# Shaping a nanobody against a peroxiredoxin

The surface this nanobody covers is a patch of helices and loops, where exposed proline and aromatic rings lie beside polar side chains and aliphatic residues. It belongs to a thioredoxin-dependent peroxiredoxin from Verrucomicrobiota.

Target sequence: MKLAIAFIASFFTFASAHARTADEVSPLLIGQSVPKVDVSDESGTKQFLPSLLKGKHSVIVFYRGGWCPYCNTHLQELAEAESAFLELGYQIIAISPDSPEMLSSIEKDGELNYKLYSDSGLTATEAFGIDFNLSKATLLKYRGFGINLEKNSGGKNKDRLPVPAVFIVTPNNKIAFSYVNPDYKARVPGNLLLAAAKAIKEAN

Starting nanobody: EVQLVESGGGLVQAGGSLRLFCAASGFTLSEFSMAWLRQAPGKRREWVALIWPGGPTEYADSVKDRFTISRDNAKNTVSLQMNSLKPEDTAIYFCARVGSVPYHLWGQGTQVTVSS

Predicted structure:
């Protein structure tokens, strides 16, 4: 009698870590709650995001940083339209990987009424499911342009960005609208955003 | 005092050329990203050309190969050479300094009108 000992070879497949591209983001869905994460104000003081939003209708804008001309144009357009959102009872909050130090360098002429917040480590960006990795080639290209993500984030981010996004959040911290476009040159049209804000306010 | 002043706009026939100029005062223009933007009647303001501090340029797809942004450090100016102009290029053109989020430093604009 020969006992055959069957060796079960377990094949451990090592999945290669795959850097997430902008097209591979998985944003939070309409109806999901705002994540329990912190952002920092211009002074570097941590602010709990659900507390900033509590009891208010909010427009949350994720942008790439102050170095981004498309983001500058969009945020300027939002600043010009801010009174319409305020009349509807909305606040506007803008979040980027720029450090608090970078945010505090904003020029004073034409002072912005809505607040900029720092997400240097991309904790809020990750929790919203909109973070992605830049390729090595793109990082080198950006350094040649004079863009240094690591410096701009105070050392907390080397190679990631948010996909530009806008969320509308209800006073109970629920997502009611989103616009997430992997094409960083595109932004939600202002008339579409205002119409969405109006419709959400009227439905609730 | 920090200022941007655009000039060189006017009326031009389709297929023609114009060169816009933007003079900066109160800062060294080459230390910043500089952009040209345009706004046609009833349209959103859109960027058309960018020059980075390091010298690289970028263009909107609608103007690529027709427009050229350049910088003259000695005069502290940025310019936009616009060739093969189309009626769709009719707009007010603005020069902007990038990097003062949320506000760009903007000029007052210069009108470009392209007749068919």
């Amino acid at each position: 009698m020969k006992l055959a000992i069957a060796f079960i070879a377990s094949f451990f497949t090592f999945a290669s870590a795959h850097a997430r591209t902008a097209d591979e983001v998985s944003p939070l869905l309409i109806g999901q709650s705002v994540p329990k994460v912190d952002v920092s104000d211009e002074s570097g003081t941590k602010q709990f995001l659900p507390s900033l939003l509590k009891g208010k209708h909010s427009v949350i804008v994720f942008y790439r940083g102050g170095w981004c001309p498309y983001c500058n144009t969009h945020l300027q357009e939002l600043a010009e339209a801010e009174s319409a959102f305020l009349e509807l009872g909305y606040q506007i909050i803008a979040i980027s990987p720029d450090s608090p130090e970078m945010l505090s360098s904003i020029e004073k002429d034409g002072e912005l009424n809505y607040k900029l917040y720092s997400d240097s480590g991309l904790t809020a960006t990750e929790a919203f499911g909109i973070d992605f990795n830049l390729s090595k080639a793109t990082l080198l290209k950006y350094r040649g342009f004079g863009i240094n993500l690591e410096k701009n984030s105070g050392g907390k981010n080397k190679d990631r960005l948010p996909v530009p996004a806008v969320f509308i959040v209800t006073p109970n911290n629920k997502i009611a609208f989103s616009y997430v476009n992997p094409d960083y040159k595109a932004r939600v049209p202002g008339n579409l955003l205002l119409a969405a804000a109006k419709a959400i306010k009227e439905a609730n | 005092e920090v200022q941007l002043v655009e000039s060189g706009g006017g009326l031009v026939q389709a297929g023609g050329s114009l060169r816009l100029f933007c003079a900066a005062s109160g800062f060294t223009l080459s230390e910043f990203s500089m952009a040209w933007l345009r706004q046609a009647p009833g349209k959103r303001r859109e960027w058309v050309a960018l020059i980075w501090p390091g010298g690289p340029t970028e263009y909107a797809d609608s103007v690529k190969d027709r427009f050229t942004i350049s910088r003259d450090n000695a005069k502290n100016t940025v310019s936009l050479q616009m060739n093969s102009l189309k009626p769709e290029d009719t707009a007010i053109y603005f020069c902007a300094r990038v990097g003062s989020v949320p506000y760009h430093l903007w000029g007052q604009g210069t009108q470009v009108t392209v007749s068919s």

Every structure here, and every gain, loss or tie, is a computational estimate rather than a measurement. Residues are numbered sequentially along each chain, not by an antibody scheme. Each step is compared with the reference, the best design so far.

## 1. Proline 56 to tyrosine

In the binder's CDR2, Pro56 rests against target Phe145. Should a tyrosine here be considered a gain-of-binding mutation?

Result: No, predicted binding is neutral, and the starting design remains the reference. The larger ring reaches target Gly144 as well as Phe145, to no evident benefit.

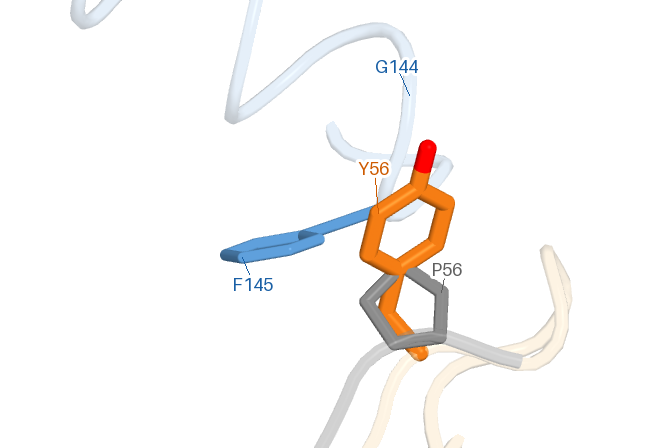
Proline 56 (gray) to tyrosine (orange), with target Gly144 and Phe145 in blue. Only one of the repeated predictions is pictured each time, with dashes for its possible hydrogen bonds; a bond that most other predictions lack is treated as absent in the text.

## 2. Proline 102 to leucine

Pro102, in CDR3, lies against target Leu75 and Leu112. Does leucine weaken the interaction?

Result: No, the modelled interaction is essentially unaffected, so proline stays. Leucine keeps both contacts and adds target Gln76, apparently an even trade between nonpolar residues.

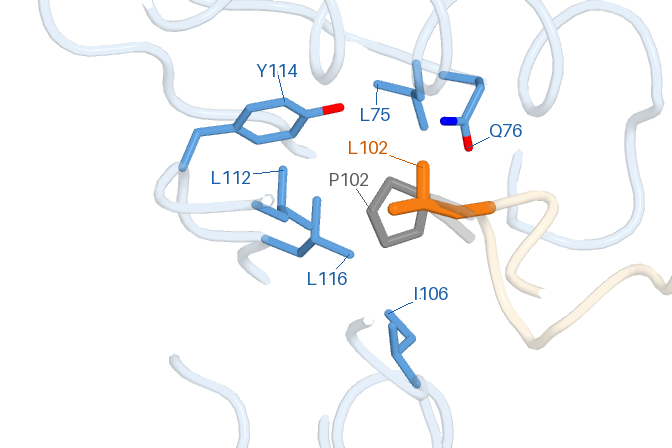
Proline 102 to leucine, near target Leu75, Gln76 and Leu112.

## 3. Glycine 54 to alanine

Gly54 of CDR2 only grazes target Gly144 and Phe145. Would you label the alanine variant gain, loss or neutral?

Result: Neutral, by prediction, and it is not kept. Alanine settles against target Phe145, but one methyl group probably buries too little to matter.

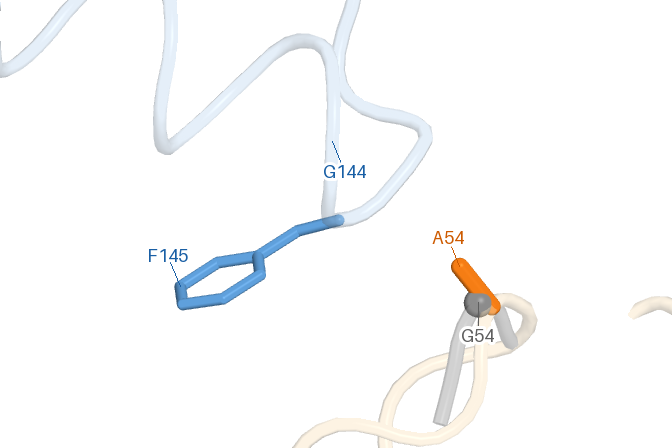
Glycine 54 to alanine, beside target Gly144 and Phe145.

## 4. Tyrosine 103 to tryptophan

CDR3's Tyr103 covers target Gly110, Glu111 and Leu112. Is tryptophan an improvement or a regression?

Result: A predicted improvement, and the new reference. Tryptophan lies instead against target Pro69 and Asn72 and hydrogen-bonds to Thr73, while binder His104 gains a hydrogen bond to target Asp109. A broad ring with a donor may suit this partly polar helix.

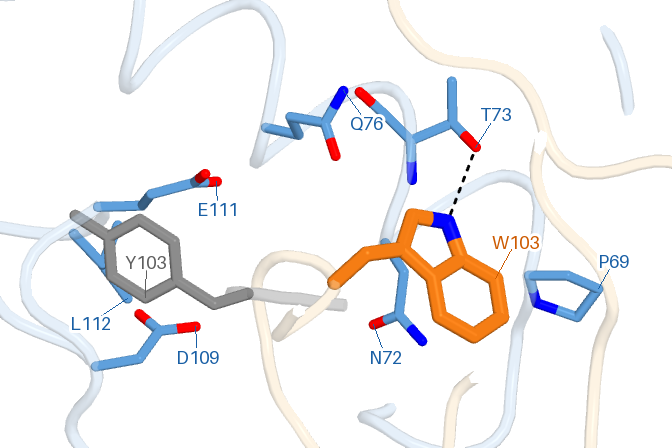
Tyrosine 103 to tryptophan, with target Pro69, Asn72, Thr73 and Leu112.

## 5. Valine 101 to alanine, tryptophan 103 to leucine, histidine 104 to tyrosine

In the reference CDR3, Val101 touches target Leu75 and Ile106, Trp103 meets target Pro69, Asn72 and Thr73, and His104 meets target Glu107 and Asp109. Is this triple mutation an upgrade?

Result: No, a predicted downgrade, and it is dropped. The binder shifts: Leu103 moves to target Leu75 and Leu112, Tyr104 takes over the hydrogen bond to target Thr73, and Ala101 finds no lasting partner. The cost cannot be assigned to any one mutation.

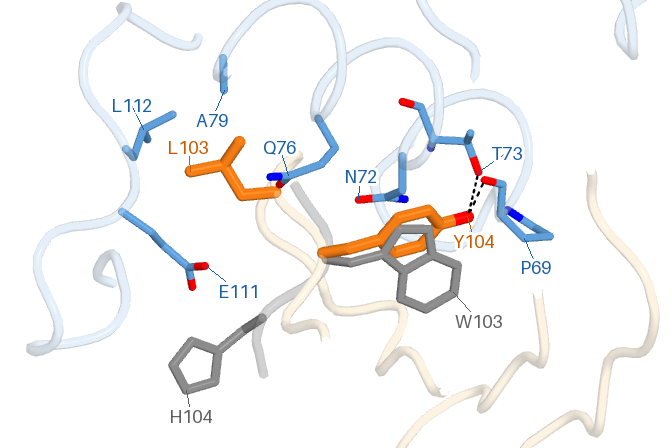
Tryptophan 103 to leucine and histidine 104 to tyrosine, near target Pro69, Asn72, Thr73 and Leu112.

## 6. Valine 101 to glutamine, tryptophan 103 to asparagine, histidine 104 to valine

The same binder residues start from the same contacts, including hydrogen bonds to target Thr73 and Asp109. Should this combination count as a gain-of-binding variant?

Result: Yes, it is predicted to gain binding, and all three mutations carry forward. In a shifted pose, Gln101 hydrogen-bonds through its backbone to target Gly66 and Asn72, and through its side chain to the backbone of target Glu107. Asn103 touches target Gly110, and Val104 covers target Asn72 and Thr73. The new hydrogen bonds plausibly help, though this step isolates no single mutation.

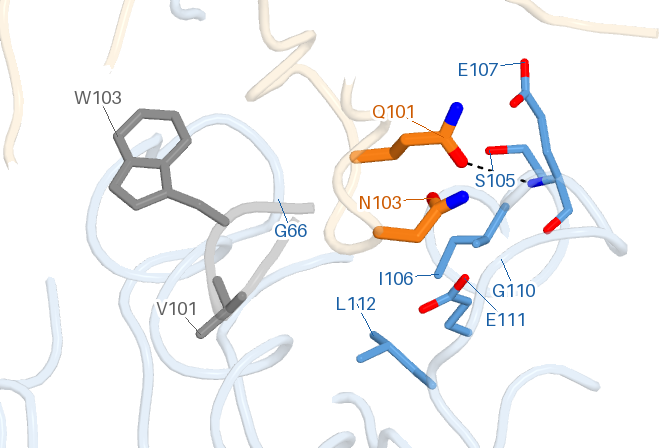
Valine 101 to glutamine and tryptophan 103 to asparagine, with the old binder overlaid on the new pose near target Gly66, Glu107 and Gly110.

## 7. Serine 33 to valine, glutamate 58 to arginine, asparagine 103 to glycine

Ser33 in CDR1 brushes target Pro69, Glu58 in CDR2 hydrogen-bonds to target Tyr70, and Asn103 touches target Gly110. Do these mutations weaken the interaction?

Result: Yes, the predicted interaction is far weaker, and the reference stands. The binder cannot be placed reliably, so there are no contacts to interpret. Reversing a charge near target Lys185 is one possible cause.

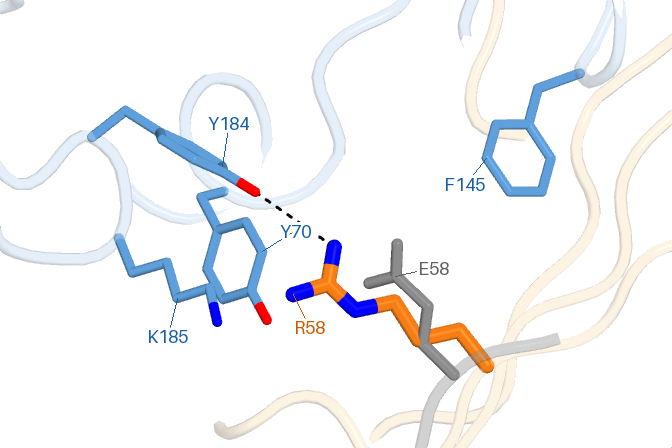
Glutamate 58 to arginine, with target Tyr70, Tyr184 and Lys185.

## 8. Serine 100 to glycine

Ser100 of CDR3 makes only glancing contact with target Gly66 and Trp67. Is glycine a gain, a loss or neutral?

Result: A large predicted loss, so serine stays. Glycine merely skims target Asp109. Binder Gln101 loses its hydrogen bond to target Asn72, and both it and Pro102 leave target Ile106. Added flexibility may unsettle the loop.

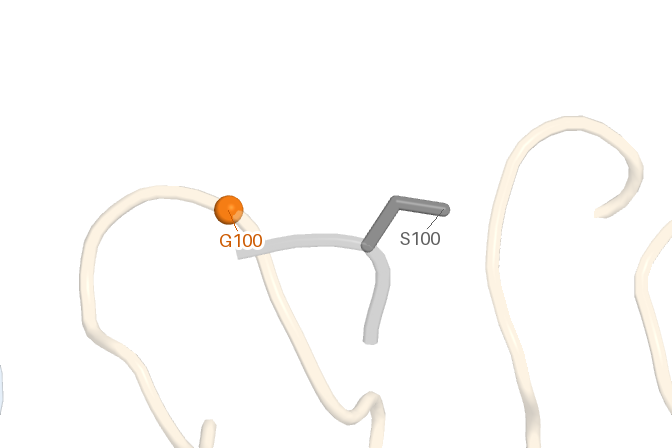
Serine 100 to glycine, with the old binder overlaid on the new pose and no target residue near enough to draw.

## 9. Glycine 99 to leucine

Next along CDR3, Gly99 sits just within reach of target Gly66 and Asn72. Does leucine improve on the reference or regress from it?

Result: A steep regression in computed binding, and it is rejected. The leucine backbone hydrogen-bonds to target Asn72, but binder Asn103 leaves target Gly110, and framework Arg44 approaches the like-charged target Arg187. The loop may need glycine's small size or backbone freedom.

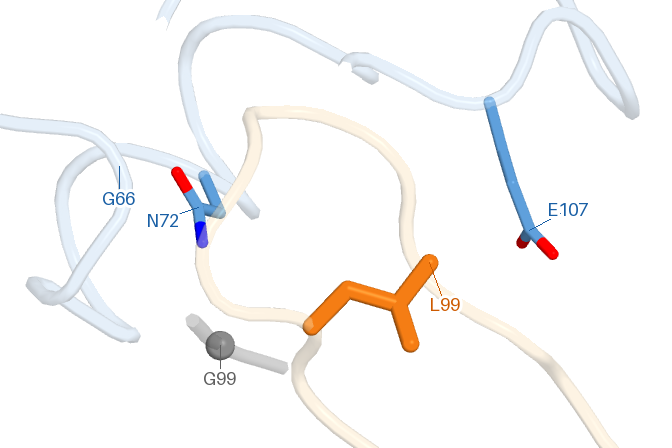
Glycine 99 to leucine, near target Gly66, Asn72 and Glu107.

## 10. Proline 53 to lysine

Pro53 in CDR2 has only faint contact with target Phe145. Is lysine an upgrade?

Result: No, a major predicted downgrade, and proline remains. Lysine's contact is equally faint, and binder Asn103 loses target Gly110. These contacts explain little; perhaps proline holds CDR2 in shape.

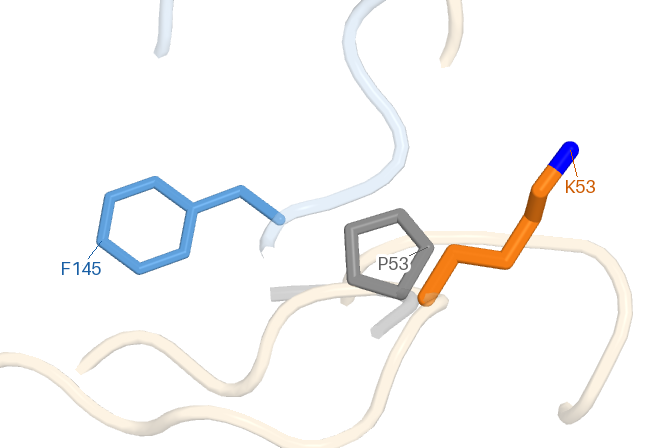
Proline 53 to lysine, beside target Phe145.

## 11. Valine 98 to phenylalanine

CDR3's Val98 leans on target Pro69, and its backbone hydrogen-bonds to target Asn72. Should phenylalanine be considered a gain-of-binding mutation?

Result: Yes, it gains predicted binding and joins the reference. The ring spreads across target Pro69, Asn72 and Thr73, probably covering the helix better than valine can. The backbone bond goes, but binder Gln101 and Trp106 gain hydrogen bonds to target Ser105 and Gln76, respectively.

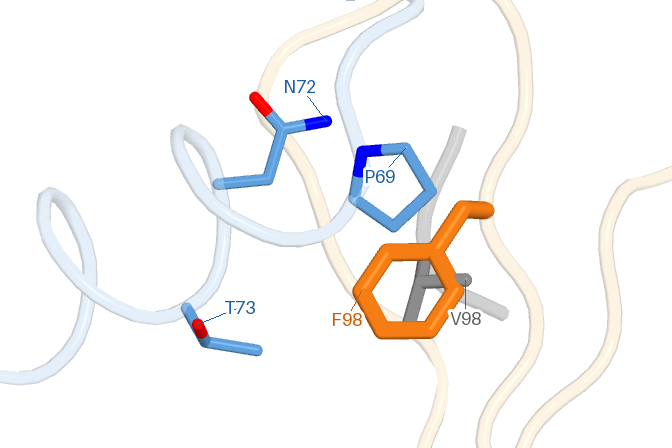
Valine 98 to phenylalanine, with target Pro69, Asn72 and Thr73.

## 12. Leucine 50 to aspartate

Leu50 of CDR2 presses against target Pro69 and Tyr70. Does aspartate weaken the interaction?

Result: Yes, it is expected to weaken it severely, so leucine stays. No dependable pose emerges. Burying a carboxylate against these rings would likely strip away its water without supplying a countercharge.

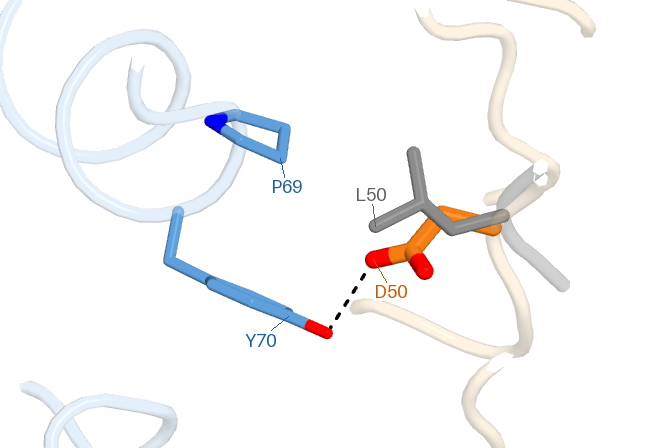
Leucine 50 to aspartate, beside target Pro69 and Tyr70.

## 13. Tryptophan 52 to isoleucine

Trp52, also in CDR2, spans target Pro69, Phe145 and Ile147. Which label fits isoleucine: gain, loss or neutral?

Result: Loss, by a wide computed margin, and the reference is unchanged. The binder's placement becomes uncertain. Isoleucine is hydrophobic too, but probably too short to bridge these parts of the target.

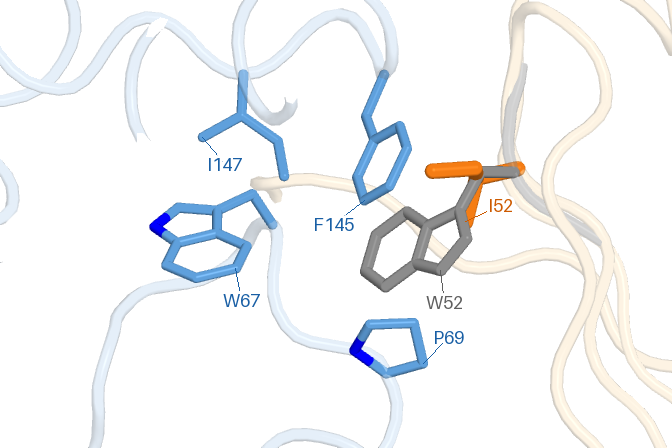
Tryptophan 52 to isoleucine, overlaid on the earlier pose with target Trp67, Pro69, Phe145 and Ile147.

## 14. Proline 53 to tyrosine, serine 100 to alanine, asparagine 103 to aspartate

Binder Pro53 now rests on target Phe145. Ser100 hovers near target Gly66 and Trp67, and Asn103 near target Glu107, Gly110 and Glu111, among others. Is this variant an improvement or a regression?

Result: A large predicted regression, and none of it is kept. Tyr53 touches target Phe145 and Gly146, Ala100 makes a backbone hydrogen bond with target Trp67, and Asp103 hardly reaches target Asn72. Losing proline's rigidity or adding an acid near glutamates could hurt, but the contacts do not settle it.

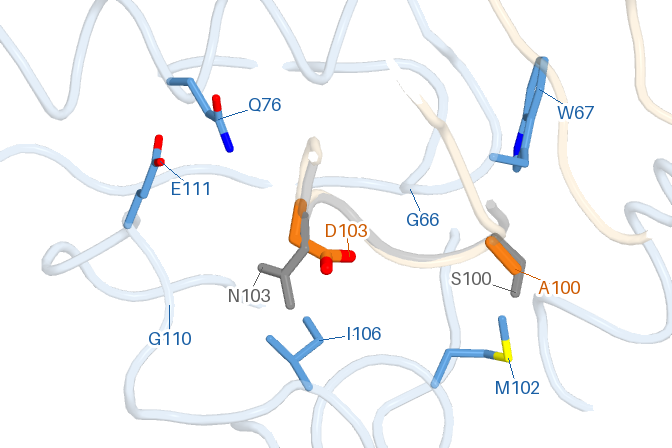
Serine 100 to alanine and asparagine 103 to aspartate, near target Gly66, Trp67, Gly110 and Glu111.

## 15. Proline 102 to alanine

Binder Pro102 now sits among target Gly66, Ile106, Leu112 and Leu116. Is alanine an upgrade?

Result: Yes, a predicted upgrade, which becomes the reference. Alanine nestles against target Leu75 and Leu112, and binder Gln101 gains hydrogen bonds to target Tyr63 and Asp98, although salt bridges to target Glu77 and Lys185 disappear. Since leucine is neutral here in the starting design, the benefit may come from a smaller residue letting its neighbor settle in.

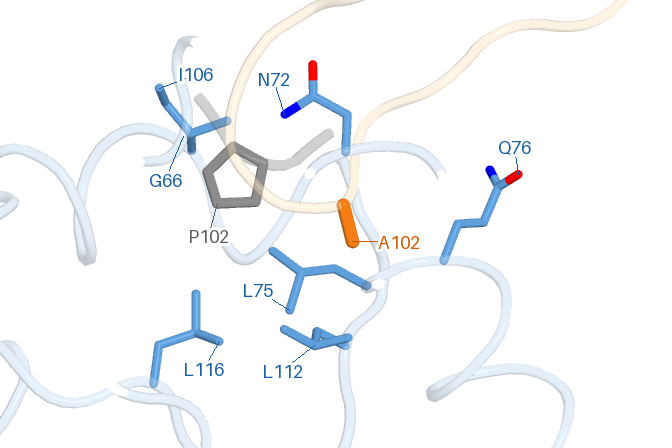
Proline 102 to alanine, among target Gly66, Leu75, Ile106, Leu112 and Leu116.

## 16. Glutamine 101 to methionine

Binder Gln101 hydrogen-bonds to target Tyr63 and Asp98 by its side chain and to target Gly66 and Asn72 by its backbone. Should methionine count as a gain-of-binding mutation?

Result: No, it loses predicted binding, and glutamine stays. Methionine fits against target Tyr63, Leu75, Ile106 and Leu116 but makes none of those bonds. The site appears to reward an amide over a nonpolar group of similar length.

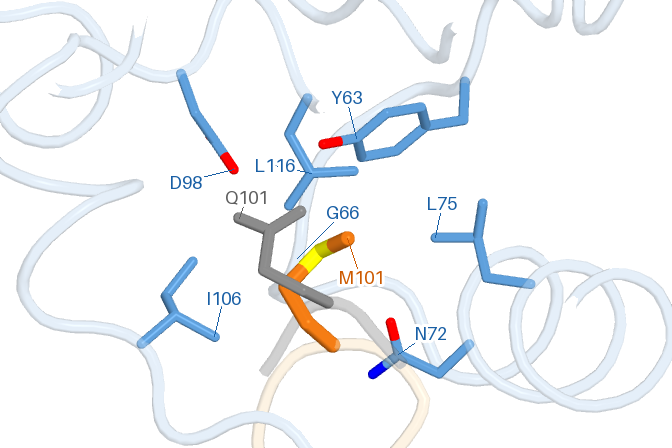
Glutamine 101 to methionine, with target Tyr63, Leu75, Asp98, Ile106 and Leu116.

## 17. Leucine 50 to arginine, proline 53 to alanine, glycine 99 to lysine

Binder Leu50 covers target Pro69 and Tyr70, while Pro53 just brushes target Phe145 and Gly99 grazes target Gly66 and Asn72. Do these mutations weaken the interaction?

Result: Yes, the computed interaction weakens sharply, and they are discarded. No trustworthy pose is available to explain why, though other single mutations at each position also fare badly.

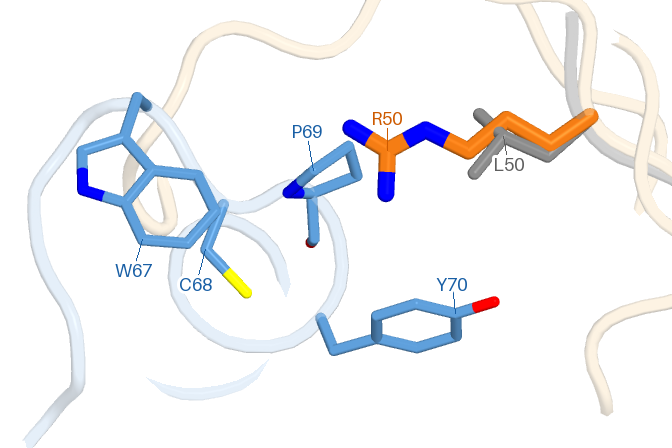
Leucine 50 to arginine, overlaid on the earlier pose near target Trp67, Cys68, Pro69 and Tyr70.

## What this target wants

The best design is the reference from step 15, predicted to bind far better than the start, with a confidently modelled interface. Its new residues all lie in CDR3: Phe98, Gln101, Ala102, Asn103 and Val104.

Final sequence: EVQLVESGGGLVQAGGSLRLFCAASGFTLSEFSMAWLRQAPGKRREWVALIWPGGPTEYADSVKDRFTISRDNAKNTVSLQMNSLKPEDTAIYFCARFGSQANVLWGQGTQVTVSS

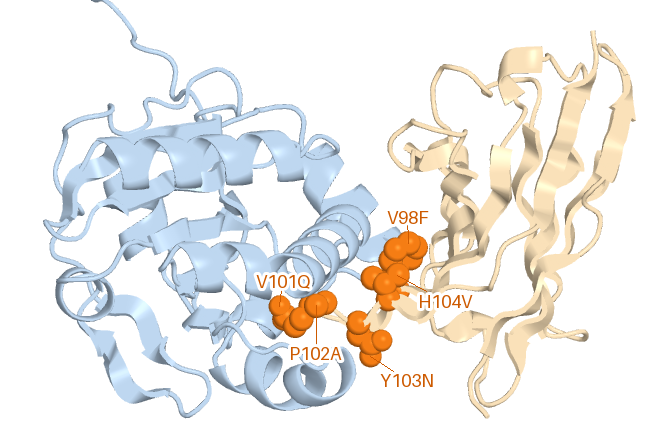
The final complex, with the target pale blue, the binder pale orange and side chains that differ from the start as orange spheres.

The predictions favor hydrophobic cover around target Pro69, supplied by binder Trp47, Leu50, Trp52 and Phe98. Large aromatics do better than branched aliphatics at binder positions 52 and 98, with Trp52 also reaching target Phe145 and Ile147.

In CDR3, they favor glutamine at 101 to hydrogen-bond with target Tyr63 and Asp98, and a small alanine at 102 against target Leu75 and Leu112. Binder Val104 and Trp106 complete the contact along target Thr73 and Gln76.

The predictions disfavor charge at binder position 50 and replacing the amide at 101 with a nonpolar group. They also favor keeping binder Pro53, Gly99 and Ser100, which touch little of the target but may shape the loops that do.